# Building a nanobody interface on the Streptomyces protein Sle1_080

This site sets a mixed chemical problem. Greasy side chains sit beside exposed backbone, and around them lie positive charges with a few negative ones among them. A binder has to bury the greasy parts, pair with the backbone and answer the charges, all at once.

The target is Sle1_080, a Streptomyces protein, shown here as what may be a single domain. The binder is a nanobody, which reaches its target mainly through three variable loops, CDR1 to CDR3. Everything below, structures and outcomes alike, is a structural model's prediction: plausible, but not tested in the lab.

Target sequence: MAGAPAEARREELCAWLTANNIRPKDVPLDADLYLAPHPDGTVHIHYEAFHLTADGHRHLDERGEKAAIERRSTPLLVDPPDWWEPYRKPTRQQLLDVIGKIRALHKPQPDGSGFPDSNHCGTCSQDGGDGYQYLVPWPCPTIRIIENEVNP

Starting nanobody: QVQLVESGGGLVQPGGSLRLSCAASGFIIAGYTMGWYRQAPGKQRELVARFDSRGRTEYADSVKGRFTISGDNAKNTVYLQMNSLKPEDTAVYYCNAEDGSLFARDDEDNYWGQGTQVTVSS

Folding the sequences together gives this model.
Amino acid sequence: MAGAPAEARREELCAWLTANNIRPKDVPLDADLYLAPHPDGTVHIHYEAFHLTADGHRHLDERGEKAAIERRSTPLLVDPPDWWEPYRKPTRQQLLDVIGKIRALHKPQPDGSGFPDSNHCGTCSQDGGDGYQYLVPWPCPTIRIIENEVNP
Amino acid sequence: QVQLVESGGGLVQPGGSLRLSCAASGFIIAGYTMGWYRQAPGKQRELVARFDSRGRTEYADSVKGRFTISGDNAKNTVYLQMNSLKPEDTAVYYCNAEDGSLFARDDEDNYWGQGTQVTVSS
Repeated sequence: MAGAPAEARREELCAWLTANNIRPKDVPLDADLYLAPHPDGTVHIHYEAFHLTADGHRHLDERGEKAAIERRSTPLLVDPPDWWEPYRKPTRQQLLDVIGKIRALHKPQPDGSGFPDSNHCGTCSQDGGDGYQYLVPWPCPTIRIIENEVNP
Repeated sequence: QVQLVESGGGLVQPGGSLRLSCAASGFIIAGYTMGWYRQAPGKQRELVARFDSRGRTEYADSVKGRFTISGDNAKNTVYLQMNSLKPEDTAVYYCNAEDGSLFARDDEDNYWGQGTQVTVSS
């Protein structure tokens, strides 16, 4: 099916925003608008919106140069139109940076046994309380996943 | 109450210059696509120049290089600098504000000024 005219697609997107308790009038035409998972396991709508005064009016930013814009997020209640690509697609460099940060969180540490090659992951290992420890051997599952995707 | 008030029109010789102003009240222009349109007698209203909330501009081919649209958000005013004027530029010039939100309807969020006459004649 050929895509709807641009006006019809904008109206459909506005109806979708309204169904998710977002006023389309608060969302700039070229706003950043996307879906992303939330730490609680649900999907959230992330969007830019005009910041409003207490009286409900748009206003200038602190420098007096642009409309004041804020970022908002809200749970996804109603799925978006099929034609809309809702998820932000990161660049390759952004993905590599995130992988690098995750890798850097996980470091080998000696487990205190004195044996060679007895490292554990300081981040994954846990203190179970009352003197118990749950040591995760190095490389930990997180590092193993990263290394498998790079060196299959 | 939303209002757009144009000024700066008048009679000018070919090759002359004019600067039109559009003062907005009742809203801030910084969230709108602001534009200048013109209409000569017996012709349809046509886009002259516009700029959006991000500062991107568009000009009719007939005025490129001669006209410049600009805005002063602190004064809530839009300008049209018109240089090298030609008889063909004779028209009523209208300021327009189109809401910069996803929800834009002509009857609620598209405002027009009263117009200012520009006449280019010897």

Binder numbering simply runs along the chain. In the starting model, CDR3 lies along the target's K25–L29 stretch: the binder's G100 and L102 pair backbone to backbone with L29 and V27, and F103 covers P24 and K25. D99 forms a salt bridge with R58. From CDR1, I28 rests on R58 and H59, and A30 on K66 and A67. R54, in CDR2, pairs with D30.

## 1. Y32R + L102Y

What if CDR1 gains a positive charge while a CDR3 leucine becomes aromatic? The mutant ranks about the same, so the start remains the running best. Y32 hardly meets the target's R58, and R32 brings a like charge close to it. Y102 keeps the backbone pairing with V27 but packs only on L29, where L102 also covers V27. R54 and D99 pick up hydrogen bonds, which may offset these losses.

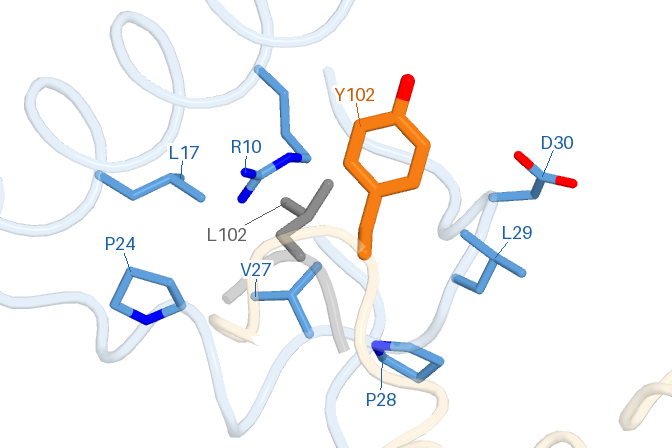
L102Y near target residues V27, L29 and D30, with the old side chain in gray, the new one in orange and the target's residues in blue. In every panel, a dashed line is a polar contact in that particular model; the description keeps to bonds found in a majority of the models.

## 2. I28N + D99F

Can CDR1 give up a greasy residue for a polar one while CDR3 trades an acid for an aromatic ring? The predicted effect is strongly negative, and neither change is kept. In the running best, I28 packs on R58 and H59, and D99 forms a salt bridge with R58. The model can't place the mutant reliably, so its new contacts can't be read. Losing the negative partner of R58 probably hurts, but the two changes aren't separated.

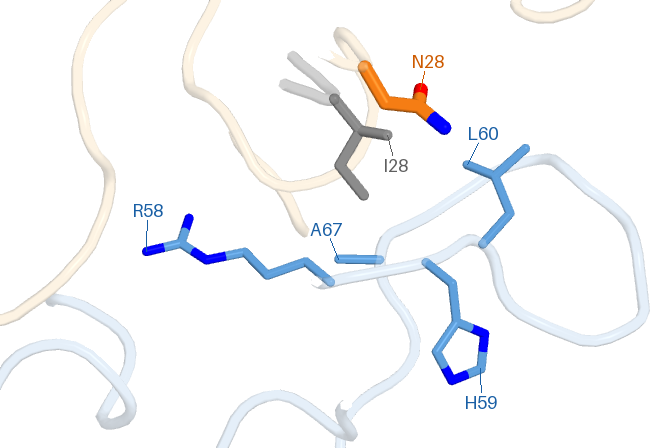
I28N near target residues R58, H59, L60 and A67.

## 3. G100S + S101T

Do slightly larger side chains suit two neighboring CDR3 positions? This mutant ranks worse and is dropped. S100 keeps the backbone pairing with L29, while T101 holds K25 and adds V27 and F50. R105 even gains a salt bridge with the target's E11. The contacts improve on paper, so they don't explain the result.

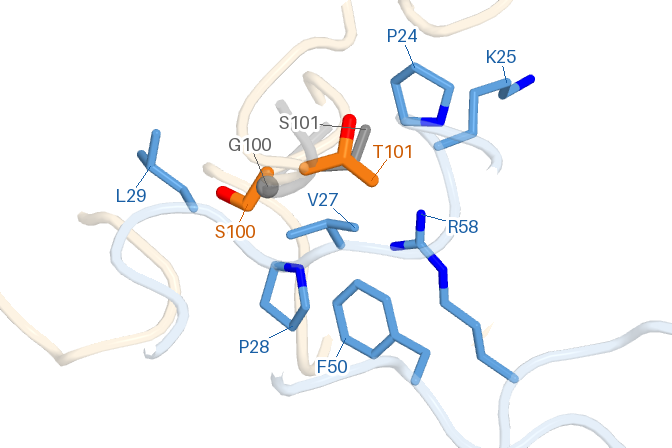
G100S and S101T near target residues K25, V27, L29 and F50.

## 4. S101R

How does a long, positive side chain fare at CDR3 position 101? Alone, it ranks worse, and S101 stays. Serine packs on K25; R101 only grazes P24, V27, P28 and L29. Elsewhere, R54 loses its salt bridge with D30. A likely reason is that a second positive charge is poorly placed beside a lysine.

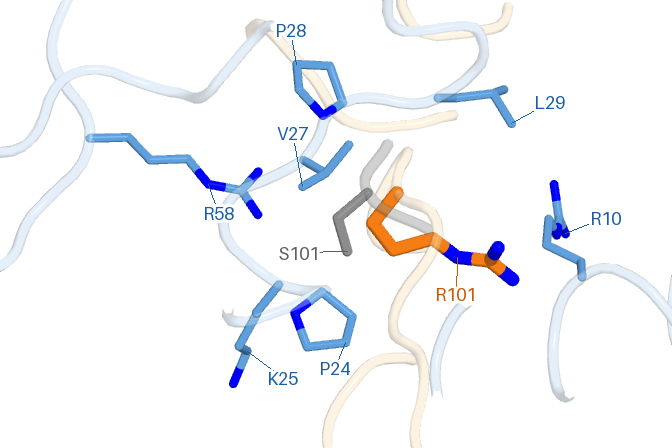
S101R near target residues P24, K25, V27, P28 and L29.

## 5. S101G + D109S

What if position 101 loses its side chain altogether, and an acid near the end of CDR3 becomes serine? The predicted effect is negative, so the running best is unchanged. G101 makes only glancing contacts, and D109 has no steady contact to lose. F103 shifts from K25 to R10, L102 no longer packs on L29, and the R54–D30 salt bridge goes. Glycine has no side chain with which to cover K25, which may contribute.

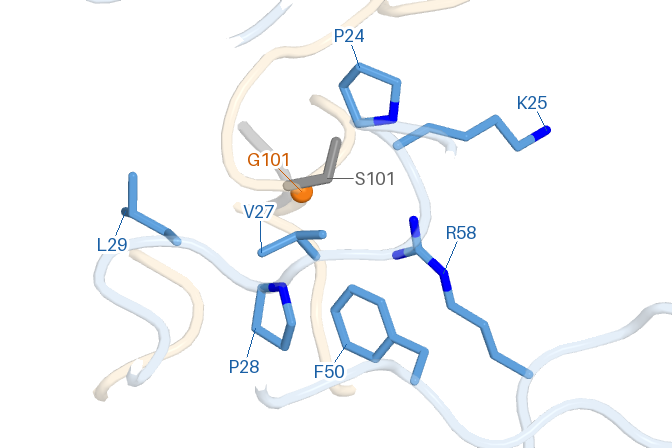
S101G near target residues K25, V27, L29 and F50.

## 6. G100T + L102I

Can CDR3 take a branched residue at 100 along with a reshaped greasy one at 102? The mutant ranks far worse, and both changes are discarded. Yet T100 still pairs with the backbone of L29, and I102 reaches further than L102 did, packing on L13, L17, V27 and L29 while its backbone bonds to R10. N73, in the framework, gains contacts too. Nothing in this list accounts for so large a drop.

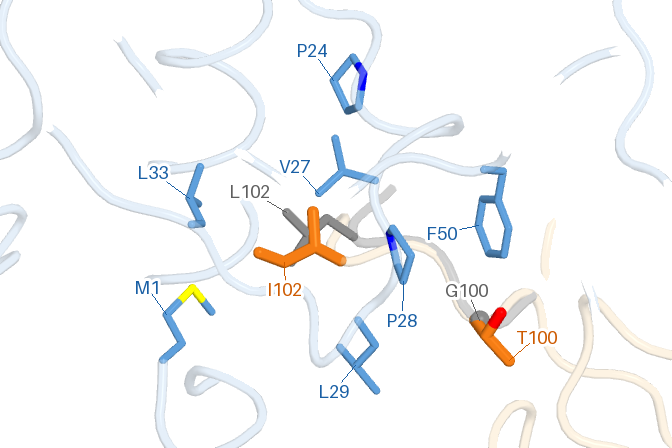
G100T and L102I near target residues P24, V27, L29 and F50.

## 7. E98R + L102I

What does the same isoleucine do when G100 is left alone and E98, also in CDR3, turns from negative to positive? This mutant ranks better and becomes the running best. I102 packs on L13, C14, L17, P24, V27 and L29, keeps its pairing with V27 and adds a backbone bond to R10. Neither E98 nor R98 has a steady contact. Isoleucine seems to suit this greasy pocket, though the share due to E98R is unknown. Beside the previous mutant, the result casts suspicion on G100T.

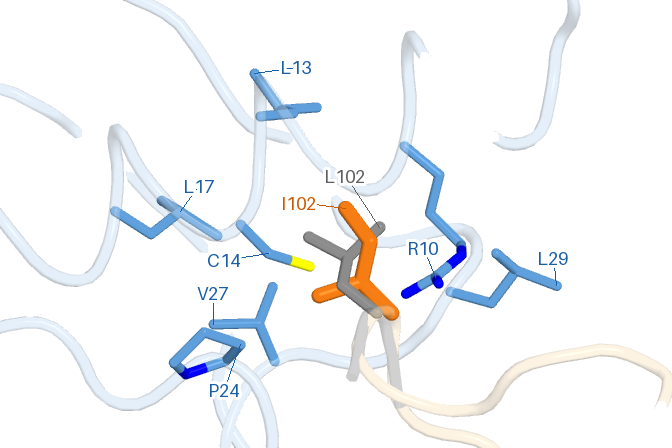
L102I near target residues L13, C14, L17, V27 and L29.

## 8. G31S

Is there anything to gain from giving CDR1's G31 a small polar side chain? The predicted effect is positive, and S31 joins the running best. G31 only brushes F50, R58 and A67. S31 packs on F50 and R58 and bonds to R58 through both its side chain and its backbone. R54 loses its contacts with D30, so the gain isn't free. The likely benefit is a polar partner for the target's arginine.

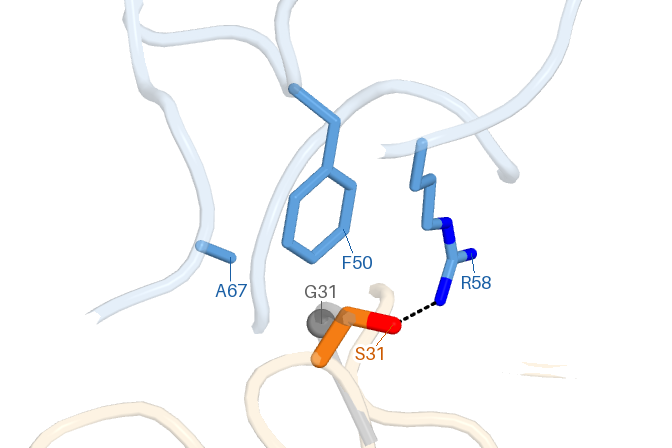
G31S near target residues F50, R58 and A67.

## 9. A30S + G100P

Would a polar residue in CDR1 and a rigid one in CDR3 fit this surface? Together they rank worse, and neither is carried forward. S30 keeps K66 but loses A67. P100 holds its pairing with L29 and adds F50, while R54 regains D30. Against that, S31 loses its packing on F50 and its side-chain bond to R58, which may outweigh the gains.

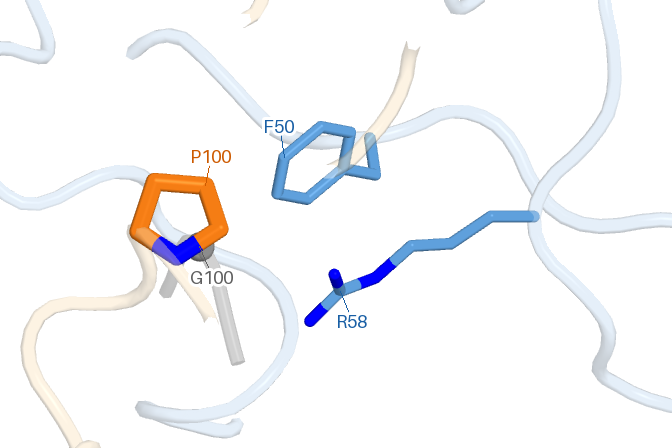
G100P near target residues F50 and R58.

## 10. G100N + A104W

What if CDR3 takes asparagine at 100 and a large aromatic at 104? The mutant ranks worse, leaving the running best as it was. N100 keeps the backbone pairing with L29. W104 packs on R10 and bonds to it through its backbone, where A104 hardly touches it, and I102 adds L17. No lost contact explains the result.

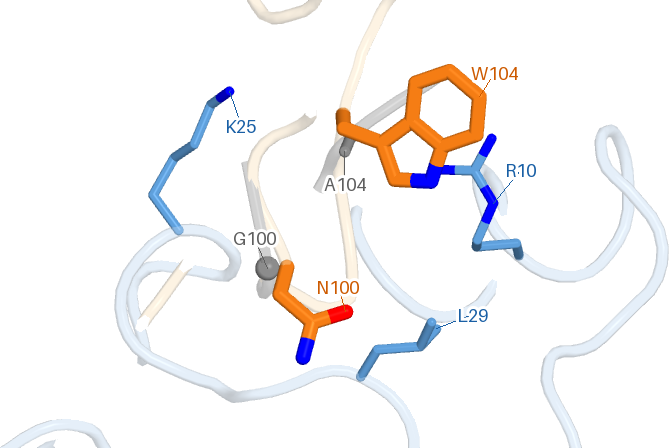
G100N and A104W near target residues R10, K25 and L29.

## 11. A30I + S31Q

Can CDR1 carry more bulk at two adjacent positions? The predicted effect is strongly negative, and both changes are rejected. I30 holds K66 and A67 and adds L60, but Q31 keeps only its packing on R58, losing F50 and both hydrogen bonds. I28 also lets go of R58. The added size may push CDR1 out of its best fit, though the pair can't be divided.

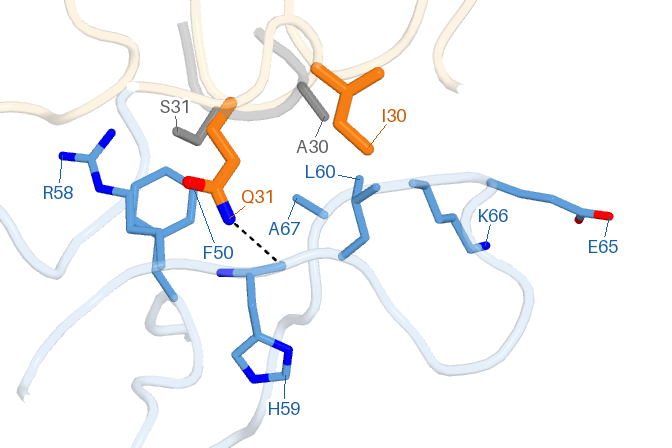
A30I and S31Q near target residues F50, R58, L60, K66 and A67.

## 12. S53R + F103G

What if CDR2 gains a positive charge while CDR3 loses an aromatic ring? This mutant ranks better and is the new running best. S53 has no steady contact; R53 packs on P28 and F50 and forms a salt bridge with D30. F103 packs on P24 and K25, whereas G103 pairs backbone to backbone with P24. E108 now forms a salt bridge with K25. The opposite charges at R53 and D30 probably help, but the two changes remain linked.

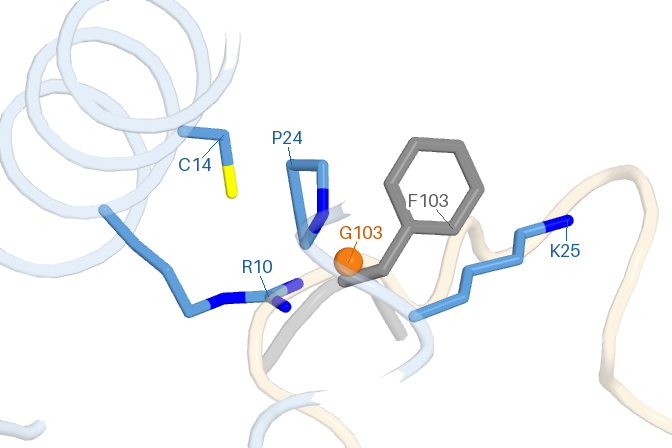
F103G near target residues R10, C14, P24 and K25.

## 13. S31T + R98P

Does one extra methyl at position 31 help, with proline replacing R98? The pair ranks worse and isn't kept. T31 adds A67 and keeps its backbone bond to R58, but loses the side-chain bond. P98 removes a positive charge that sits near R10, and that relief isn't enough. I28 also leaves R58 and A67, so a poorer fit in CDR1 is a fair guess.

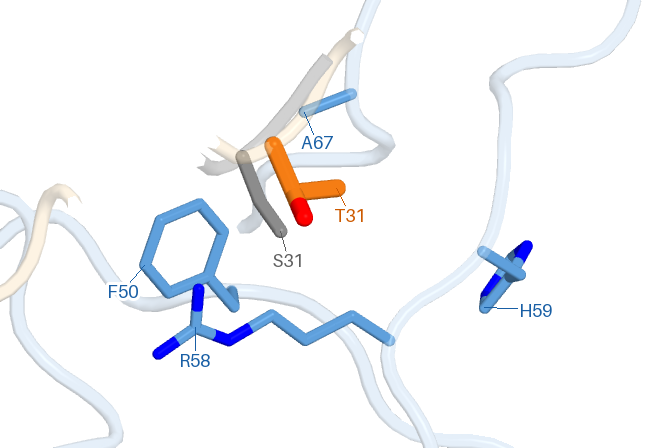
S31T near target residues F50, R58, H59 and A67.

## 14. A30N + S101P

Can A30 become polar while S101 becomes rigid? The predicted effect is negative, and the running best stands. N30 keeps K66, and its side chain bonds to the backbone of A67. P101 stays on K25 and adds a backbone bond to R10. Meanwhile S31 loses its backbone bond to R58 and its packing there, a plausible cost.

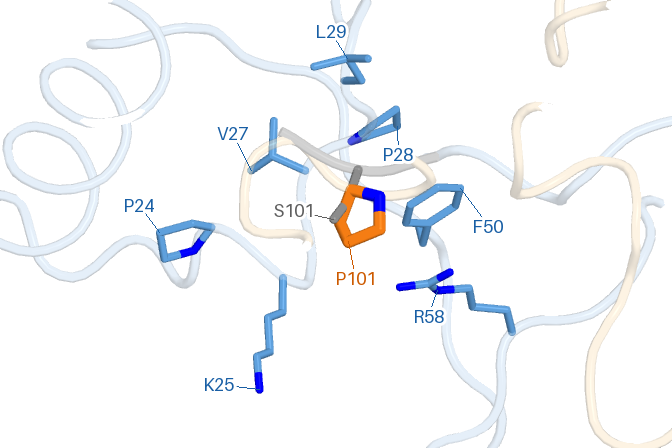
S101P near target residues P24, K25, V27 and L29.

## 15. S101E + G103D

With K25 so close, do two acids in CDR3 pay off? This mutant ranks worse, and both are set aside. E101 does form a salt bridge with K25, but E108 loses its own. D103 packs on C14 and P24 in place of the backbone pairing made by G103. The new charge pair seems to replace an old one rather than add to it.

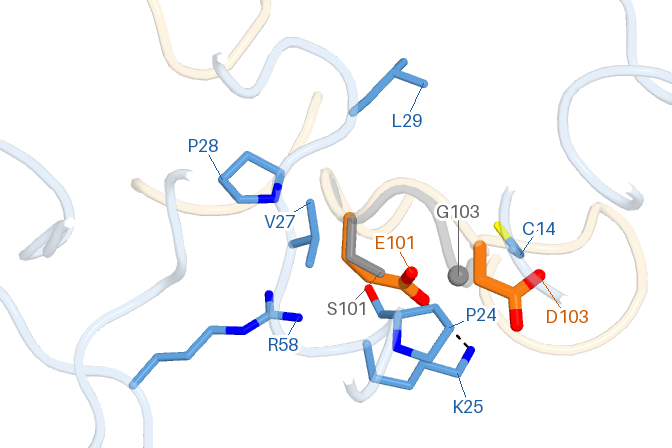
S101E and G103D near target residues C14, P24 and K25.

## 16. R53H + A104W

Can histidine stand in for R53, with tryptophan again at 104? The mutant ranks about the same, so the running best keeps R53 and A104. H53 gives up the salt bridge with D30 and the packing on P28 and F50; instead it packs on L29 and its side chain bonds to that residue's backbone. W104 adds packing on R10. New polar contacts may balance the lost charge pair.

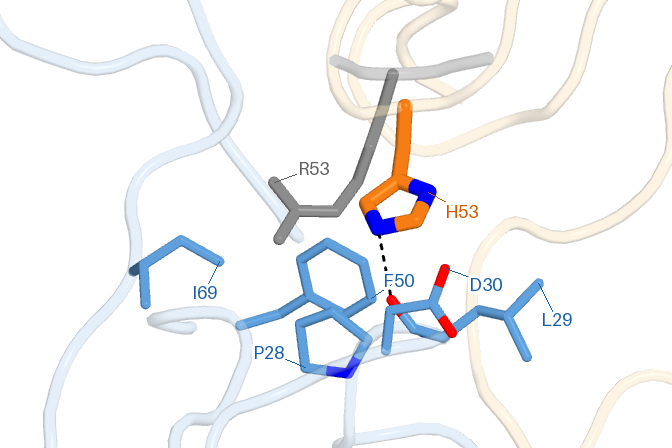
R53H near target residues P28, L29, D30 and F50.

## 17. R54Q

Does R54 need its charge? On its own, this change makes no clear difference, and R54 is retained. Arginine forms salt bridges with D30 and E48; Q54 keeps a hydrogen bond to D30 and its packing there. E108 also loses its bridge to K25. Polarity at this position may matter more than full charge.

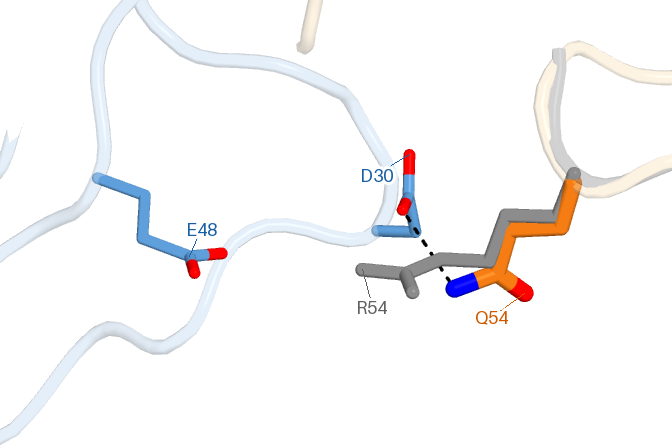
R54Q near target residues D30 and E48.

## The overall best

The overall best is the S53R + F103G mutant, which also carries E98R, L102I and G31S. It ranks far better than the start, and its interface is modelled with confidence.

Overall best nanobody: QVQLVESGGGLVQPGGSLRLSCAASGFIIASYTMGWYRQAPGKQRELVARFDRRGRTEYADSVKGRFTISGDNAKNTVYLQMNSLKPEDTAVYYCNARDGSIGARDDEDNYWGQGTQVTVSS

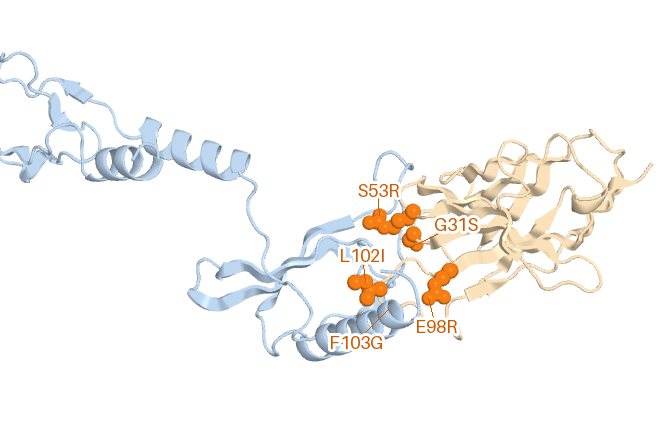
The whole complex, with the target in pale blue, the binder in pale orange and the side chains that differ from the start as orange spheres.

## What this target wants from a binder

The predictions favor a CDR3 that lies close along K25–L29. Position 102 wants a greasy side chain, with isoleucine in the best design, facing C14, L17 and V27. G100 pairs with L29, and serine, threonine, proline and asparagine there all sit in worse-ranked mutants, though never alone. S101 is the choice beside K25: arginine alone ranks worse, as do threonine, glycine, proline and glutamate in company. Glycine at 103 arrives with a gain, but its own share is unknown.

In CDR1, the clearest lesson is a small polar residue at 31 to meet R58; threonine and glutamine appear only in worse pairs. Alanine suits 30, where serine, asparagine and isoleucine do no better. I28 and D99 look valuable as a greasy contact and a negative partner for R58, but they were only changed together.

In CDR2, positions 53 and 54 want polar or positive side chains facing D30, with some freedom in which. What to avoid is extra bulk in CDR1, a positive charge at 101, and trust in contact gains alone: several mutants add contacts and still rank worse.